# Shaping a minibinder against a Pseudomonas CbrC family protein

The target was a CbrC family protein from Pseudomonas, possibly a single domain of it. The site was a broad surface built mostly from loops and strands.

Target sequence: MKELPAFEYFSDPYSHHAFIQEDMLCDCCSTVSSYYHVALSNLDGGDEVHICPACVADGSAAKRFDLVFNEIDGDVSQTIRDIIEHKTPGIISWQEHSWEVHCKDACIYLGQADAQDLANASHSNKASWMNDFGRSVDEWASFIEGRPNEDFVVDKYQCRHCGETVLVYDLS

Starting minibinder, 75 residues: MRKLLYYIKKYNVEVSEEDLEAIEKIAKVAKNREKLKKLYKEYPEYASKEFHKKVKNLVERIAEEYGLPIYKLLN

A model of the two together, with the target as the first chain:
């Protein structure tokens, strides 16, 4: 049985959030695939393209359709930037954000945080929330009641060097 | 917002000029948190709960009307 490609910086992208599970013909390689990523081509009027995991992973879709799947602004090597931008499926989010950087490397995206992740949030995670929303730490416990939910999604990253968890807050 | 804007144009979805302008401006700074913060400082109404509710309702309306999974319309 042929296995799907793994992605160095995206933990388990085959959930319905990064790839849609449906048989279709890949717009990049014309091979039938059971999964596809949705992107907008930067060529030919910006049409929607459906891209199989292999064509995401090897960078051929990004090259063919002039795509940037994810933006990353931090202090990382060109090699890492290329992987995030052109060889990693796009994170699905309500609002825009740049891929998280820590220890001069891209963090690993672990998917969406759950209520336990919020309950166990570090001081640093709360500090970023306070900065983003102009809130005090005293407000955290009441704020996370009933969250995450469809109106307040939290993306979870982890530095692969020091293990620091980074939470990024995504409001609808 | 880029995917939402694509479907608005593809299906000629009726959106007020004011809301369309906001969506276009946000889409232009997509995936750059610092540029987005700057945009929200200049246009605080784009960060309001009222505007984000309008966007959520628009996404849901388009998804339902055209039989699309919501994830196709998200960034």
């Amino acid at each position: 049985m042929k296995e799907l490609p793994a992605f160095e910086y995206f933990s388990d992208p085959y959930s319905h959030h990064a790839f849609i599970q449906e048989d279709m013909l890949c717009d990049c390689c014309s091979t039938v695939s059971s999964y596809y990523h949705v992107a907008l081509s930067n060529l030919d009027g910006g049409d929607e393209v459906h891209i199989c995991p292999a064509c995401v992973a090897d960078g051929s879709a990004a090259k063919r359709f002039d795509l940037v799947f994810n933006e990353i602004d931090g202090d990382v090597s060109q090699t890492i930037r290329d992987i995030i931008e052109h060889k990693t499926p796009g994170i699905i989010s309500w609002q825009e954000h740049s891929w998280e950087v820590h220890c001069k490397d891209a963090c690993i995206y672990l998917g969406q945080a759950d209520a336990q992740d919020l309950a166990n949030a570090s001081h640093s995670n709360k500090a970023s929330w306070m900065n983003d929303f102009g809130r005090s730490v005293d407000e955290w416990a009441s704020f996370i009641e009933g969250r995450p939910n469809e109106d307040f999604v939290v993306d979870k990253y982890q530095c692969r060097h020091c293990g620091e968890t980074v939470l990024v807050y995504d409001l609808s | 917002m880029r995917k939402l804007l694509y479907y608005i144009k593809k299906y000629n979805v009726e959106v007020s000029e004011e809301d369309l302008e906001a969506i276009e401006k946000i889409a232009k700074v997509a995936k750059n948190r610092e540029k987005l913060k700057k945009l929200y400082k200049e246009y605080p109404e784009y960060a309001s709960k009222e505007f984000h509710k309008k966007v959520k309702n628009l996404v849901e309306r388009i998804a339902e009307e055209y039989g699309l999974p919501i994830y196709k319309l998200l960034n």

All structures and binding outcomes here are a model's predictions, computed rather than measured. Each design altered binder residues in the baseline, the best design up to that point.

## The C-terminal loop and its neighbours

Design 1 changed Lys56 to Arg and Lys72 to Tyr. Lys56, in helix 4, had rested on the target's Trp94 and paired with its Asp151; Lys72 had touched target Ile20 and Val38 and paired with Glu48. The result was expected to be a stronger binder and became the baseline. Arg56 lay against target Trp94 and Glu150 and hydrogen-bonded to the Ser172 backbone. Tyr72 kept lysine's neighbours and added hydrogen bonds to target Tyr36 and His50. A ring tipped with a hydroxyl plausibly suited this partly greasy, partly polar patch, though either change could have contributed.

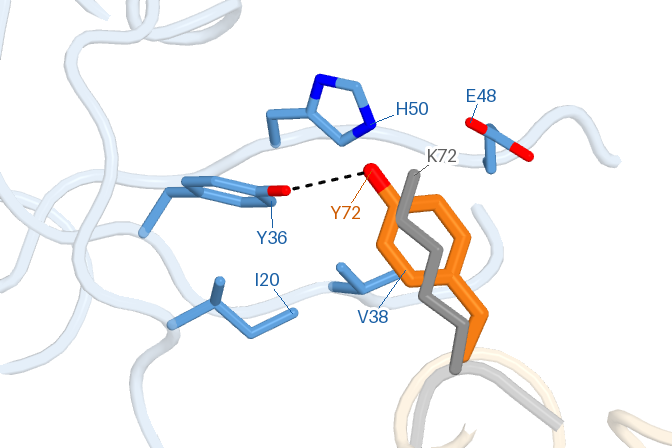
Lys72 to Tyr beside target Ile20, Tyr36, Val38, Glu48 and His50, with the old side chain gray, the new one orange and target residues blue. The close-ups each come from a single predicted structure, whose polar contacts are dashed; some don't hold up in repeat predictions, and the text doesn't count them.

Design 2 changed His52 to Phe, Tyr71 to Ala and Tyr72 back to Lys. On the target, His52 had touched Leu171 and Ser172, Tyr71 had met His17 and Ile92, and Tyr72 had bonded to Tyr36 and His50. A weaker binder was predicted, so the baseline stood. Phe52 shifted to target Gln95, Ala71 reached only Ile20, and Lys72 regained its salt bridge but lacked tyrosine's hydrogen bonds. Any of these could have mattered.

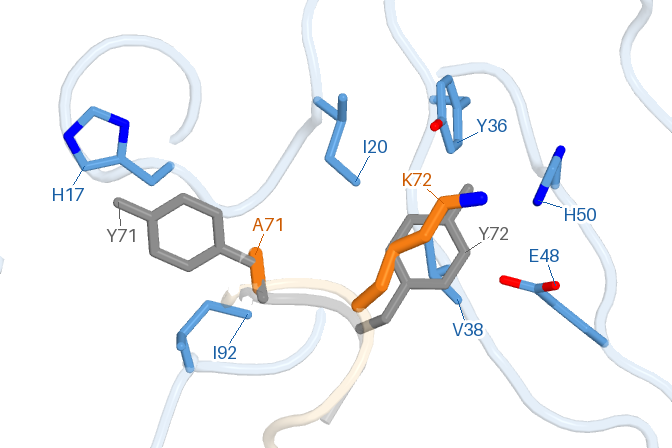
Tyr72 to Lys and Tyr71 to Ala near target His17, Ile20, Tyr36, Glu48, His50 and Ile92.

Design 3 changed Arg2 to Ser, Val59 to Met and Tyr72 to Trp. Arg2 had contacted target Leu40 and Asn42, Val59 had leaned on Trp94, and Tyr72 had sat between Ile20 and His50. This design was set aside as a predicted weaker binder. Ser2 bonded to target Glu96 and Met59 stayed on Trp94. Trp72 lost Ile20 and both hydrogen bonds, suggesting that aromatic bulk alone could not replace tyrosine.

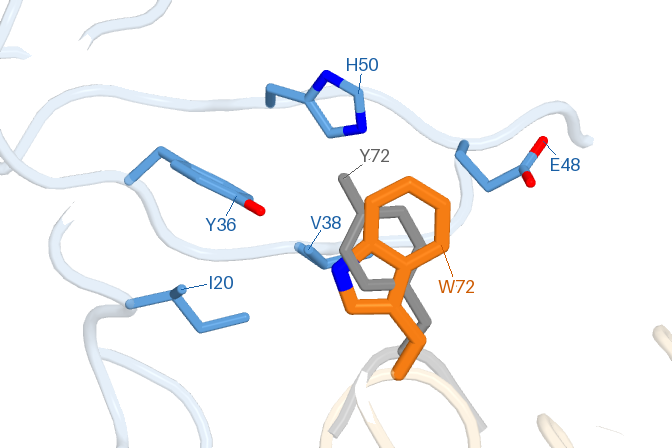
Tyr72 to Trp among target Ile20, Tyr36, Val38, Glu48 and His50.

Design 4 changed Tyr46 to Leu, Lys49 to Ile and Tyr71 to Glu. Tyr46 had no lasting contact, Lys49 had paired with target Asp151, and Tyr71 had bonded to His17 and touched Ile92. Expected to be a stronger binder, it became the baseline. Leu46 remained off the interface, Ile49 grazed target Arg135 and Ser172, and Glu71 lay against Ile20 and Ile92. The binder's Ala47 gained a backbone hydrogen bond to target Arg135, but the contacts did not clearly explain the improvement.

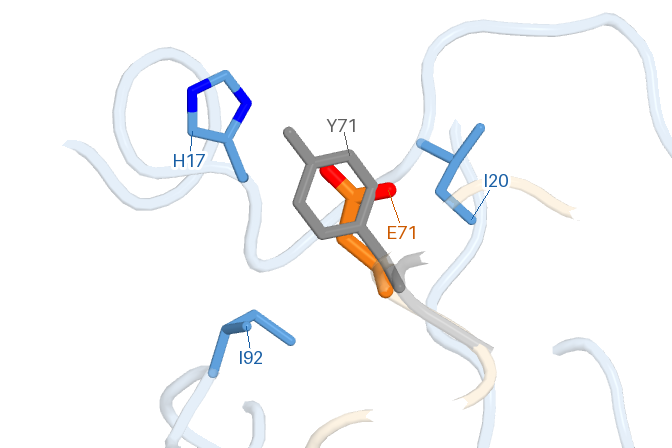
Tyr71 to Glu beside target His17, Ile20 and Ile92.

## Helix 1, helix 3 and the C-terminal tail

Design 5 changed Tyr6 to Arg and Leu74 to Ser. Tyr6 had covered target Leu40 and Asp47, while Leu74 had nestled against Ile92 and Trp94. The prediction was for a much weaker binder, and the design was dropped. It could not be placed reliably on the target, so its contacts were unknown. Removing nonpolar surface from two separate patches was a plausible cause.

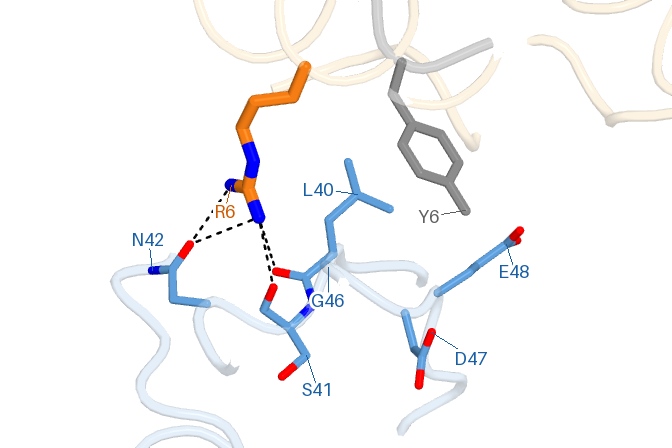
Tyr6 to Arg near target Leu40, Asp47 and Glu48.

Design 6 changed Tyr40 to Val, Ala47 to Leu and Leu74 to Ala. On the target, Tyr40 had met Gln95 and Phe133, Ala47 had bonded to Arg135, and Leu74 had spanned Ile92 and Trp94. It too was expected to be a much weaker binder and was discarded. Val40 and Leu47 made no stable contacts, and Ala74 kept only target Trp94. Both designs that shortened Leu74 fared badly, hinting that its bulk mattered, although neither isolated it.

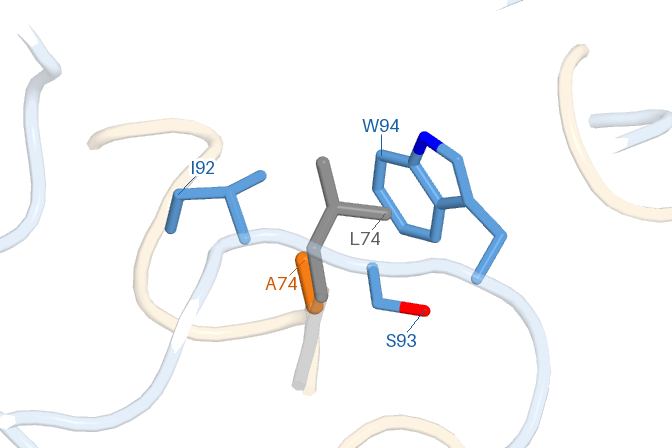
Leu74 to Ala beside target Ile92, Ser93 and Trp94.

## The N terminus and the loops

Design 7 changed Arg2 to Phe and Glu71 to Gln. Arg2 had only brushed target Leu40 and Glu96, and the binder's Glu71 had rested on Ile20 and Ile92. Expected binding was essentially unchanged, and the baseline stayed. Phe2 settled on target Leu40, while Gln71 kept both isoleucines and bonded to the His17 backbone. A negative charge at position 71 therefore seemed dispensable.

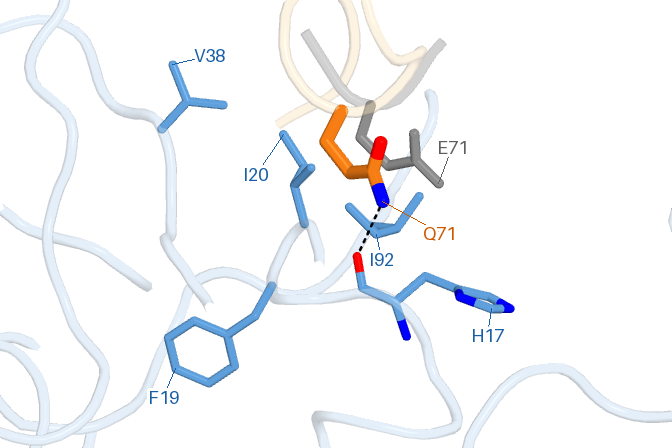
Glu71 to Gln near target His17, Ile20 and Ile92.

Design 8 changed Arg2 to His, Lys31 to Arg and Glu71 to Leu. Arg2 had skimmed target Leu40 and Glu96, and the binder's Glu71 had touched the two isoleucines. Lys31 had lain against the target's own Glu71 and Glu96, with a backbone bond to Ser98. The combination was expected to be a weaker binder and was not kept. His2 and Leu71 retained their predecessors' contacts. Arg31 formed salt bridges with both target glutamates but lost the Ser98 bond. That bond had also vanished harmlessly in design 7, so the cause remained unclear.

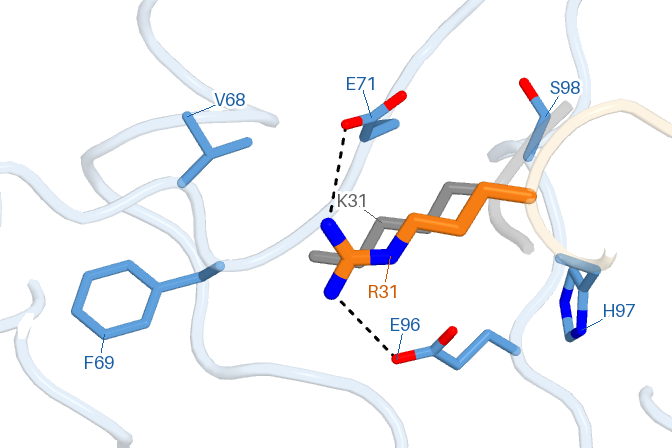
Lys31 to Arg beside target Glu71, Glu96, His97 and Ser98.

Design 9 changed Arg2 to Lys and Ala30 to Gln. Arg2 had sat loosely by target Leu40 and Glu96, and Ala30 had touched Glu96. Neither a stronger nor a weaker binder was predicted, leaving the baseline in place. Lys2 grazed target Leu40, and Gln30 bonded to the Trp94 backbone. The binder's Tyr40 and Ala47 meanwhile lost target Phe133 and Arg135, so gains and losses may have cancelled.

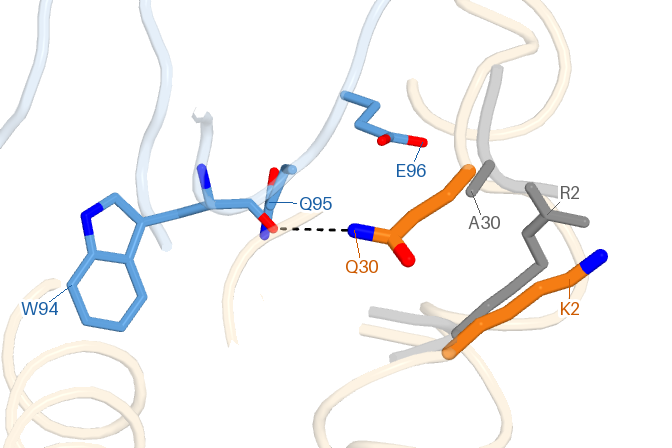
Ala30 to Gln and Arg2 to Lys, with target Trp94, Gln95 and Glu96.

## Helix 1 and the surrounding contacts

Design 10 changed Tyr6 to Met, Tyr40 to Phe and Ile49 to Glu. On the target, Tyr6 had covered Leu40 and Asp47, Tyr40 had met Gln95 and Phe133, and Ile49 had grazed Arg135 and Ser172. A much weaker binder was expected, and the baseline held. Met6 kept only target Leu40, Phe40 had no hydroxyl to bond with Gln95, and Glu49 barely reached Arg147. Losing tyrosine's broad ring at position 6 may have hurt, as may adding an acid near an acidic surface.

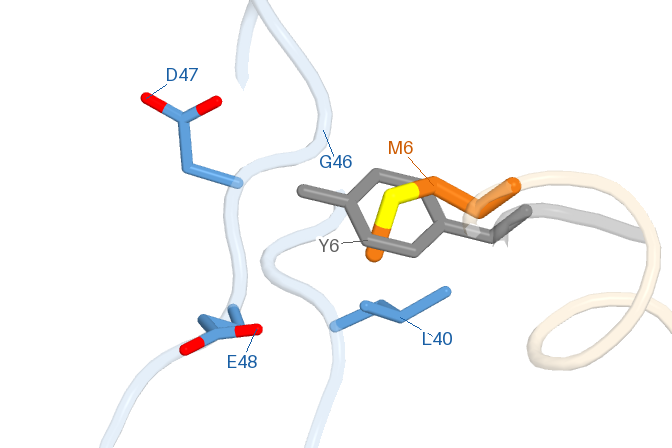
Tyr6 to Met beside target Leu40, Asp47 and Glu48.

Design 11 changed Tyr7 to Lys and Ile70 to Glu. Tyr7 had hydrogen-bonded to target Glu48, and Ile70 had pressed against Trp94. This pair was also rejected, with far weaker predicted binding. Lys7 formed a salt bridge with target Glu48, but Glu70 lost contact, and the binder's Tyr72 lost its bond to target Tyr36. Charged groups are costly to bury, so glutamate was probably a poor neighbour for the tryptophan.

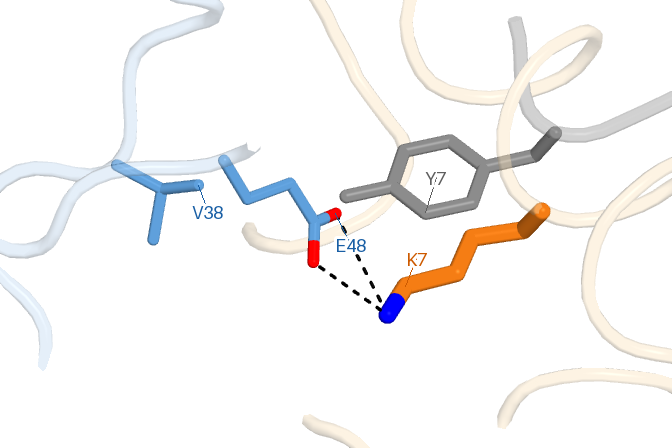
Tyr7 to Lys near target Val38 and Glu48.

Design 12 changed Lys10 to Met, Lys31 to Leu and Arg56 to Glu. On the target, Lys10 had paired with Glu48, Lys31 had lain against Glu71 and Glu96, and Arg56 had met Trp94 and the Asp151 backbone. The outcome was a much weaker binder by prediction, and it went no further. No dependable binding arrangement emerged. All three changes removed positive charge facing acidic residues, and Glu56 probably added repulsion.

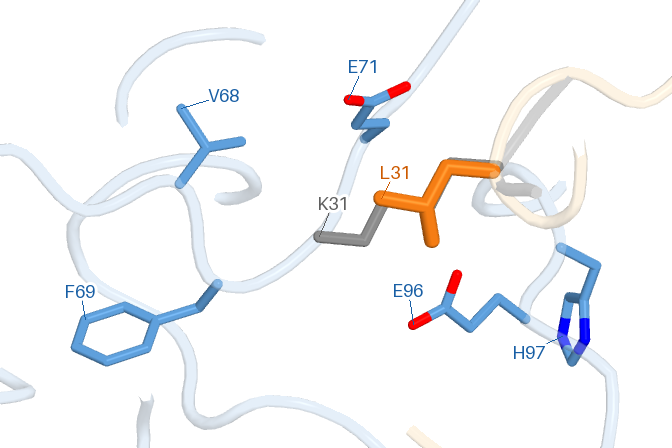
Lys31 to Leu, with the variant laid onto the baseline's pose, near target Glu71, Glu96 and His97.

## Helices 3 and 4 and the chain's start

Design 13 changed His52 to Lys and Glu60 to Lys. His52 had contacted target Gln95, Leu171 and Ser172, while Glu60 had no steady partner. It was expected to be a much stronger binder and became the baseline. Lys52 paired with target Asp170 and hydrogen-bonded to Ser172 and the Asp151 backbone. Lys60 paired with target Glu150, which had lain close to the like-charged Glu60 in the starting design. Matching this acidic cluster probably drove the gain, though the two lysines' shares were unknown.

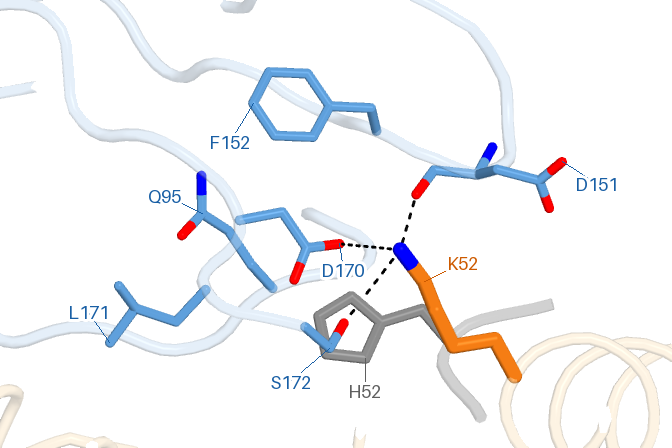
His52 to Lys among target Gln95, Asp151, Asp170, Leu171 and Ser172.

Design 14 changed Arg2 to Lys and Asn32 to Ser. In the new baseline, Arg2 had touched target Leu40 and bonded to Asn42, while Asn32 had no regular contact. Predicted binding stayed level, and the baseline was retained. Lys2 merely brushed target Leu40 and Glu96, and Ser32 stayed clear, suggesting that the Asn42 bond contributed little.

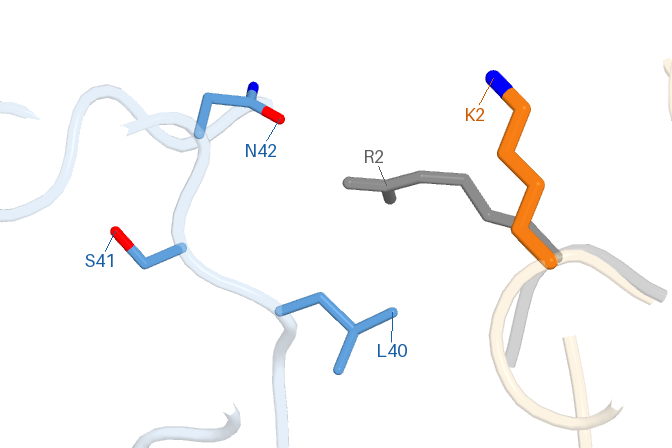
Arg2 to Lys near target Leu40, Ser41 and Asn42.

Design 15 changed Leu36 to Lys and Ala47 to Ser. Leu36 had leaned on target Leu171, and Ala47 on Ser172. A comparable binder was expected, so neither change was adopted. Both contacts survived, and Lys36 added a hydrogen bond to the target's Glu96 backbone. Lysine's long carbon chain could apparently stand in for leucine here.

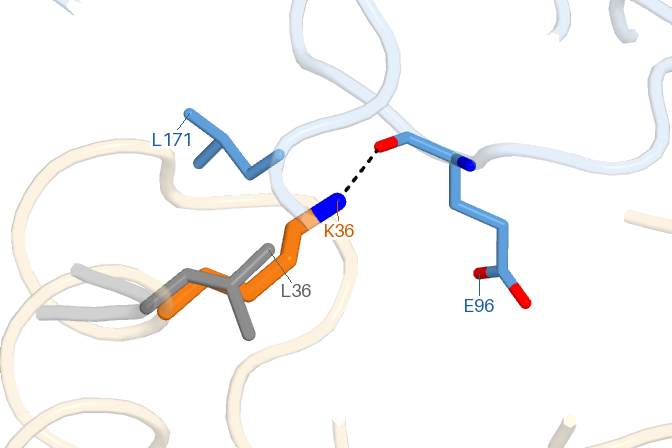
Leu36 to Lys beside target Glu96 and Leu171.

## The whole interface

Design 13 was the best overall, with a confidently modelled interface, and was expected to be a much stronger binder than the start. It carried Leu46, Ile49, Lys52, Arg56, Lys60, Glu71 and Tyr72.

Final sequence: MRKLLYYIKKYNVEVSEEDLEAIEKIAKVAKNREKLKKLYKEYPELASIEFKKKVRNLVKRIAEEYGLPIEYLLN

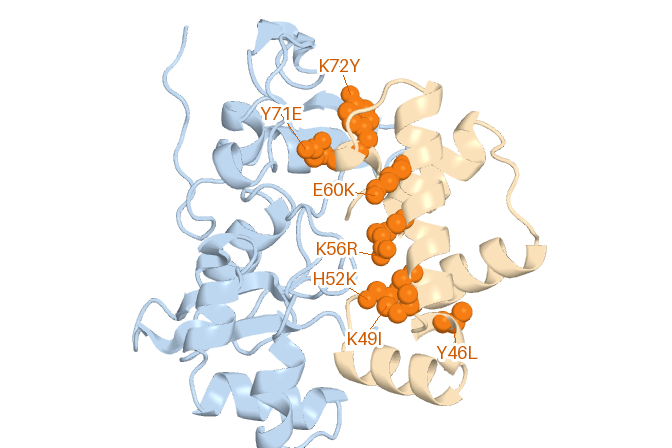
The final complex, with the target pale blue, the binder pale orange and side chains that differ from the start as orange spheres.

Because changes always came in groups, preferences at single positions were inferences. The predictions favored positive side chains at binder positions 52, 56 and 60, facing target Glu150, Asp151 and Asp170, and keeping Lys10 and Lys31 beside their target glutamates. They favored nonpolar binder residues around target Trp94, namely Val59, Ile70 and Leu74, with the last also covering Ile92. Tyrosine was preferred at binder position 72, bonding to target Tyr36 and His50, and at positions 6 and 7, along target Leu40, Asp47 and Glu48. Binder position 71 did well with glutamate or glutamine, while positions 2, 32 and 36 tolerated some variation.

The predictions argued against shrinking the binder's Leu74, replacing its interface tyrosines at 6, 7, 40 or 72, and placing acids against the target's tryptophan or acidic cluster. Extra salt bridges alone did not ensure stronger predicted binding; the best design matched the target's charge while keeping its nonpolar patches covered.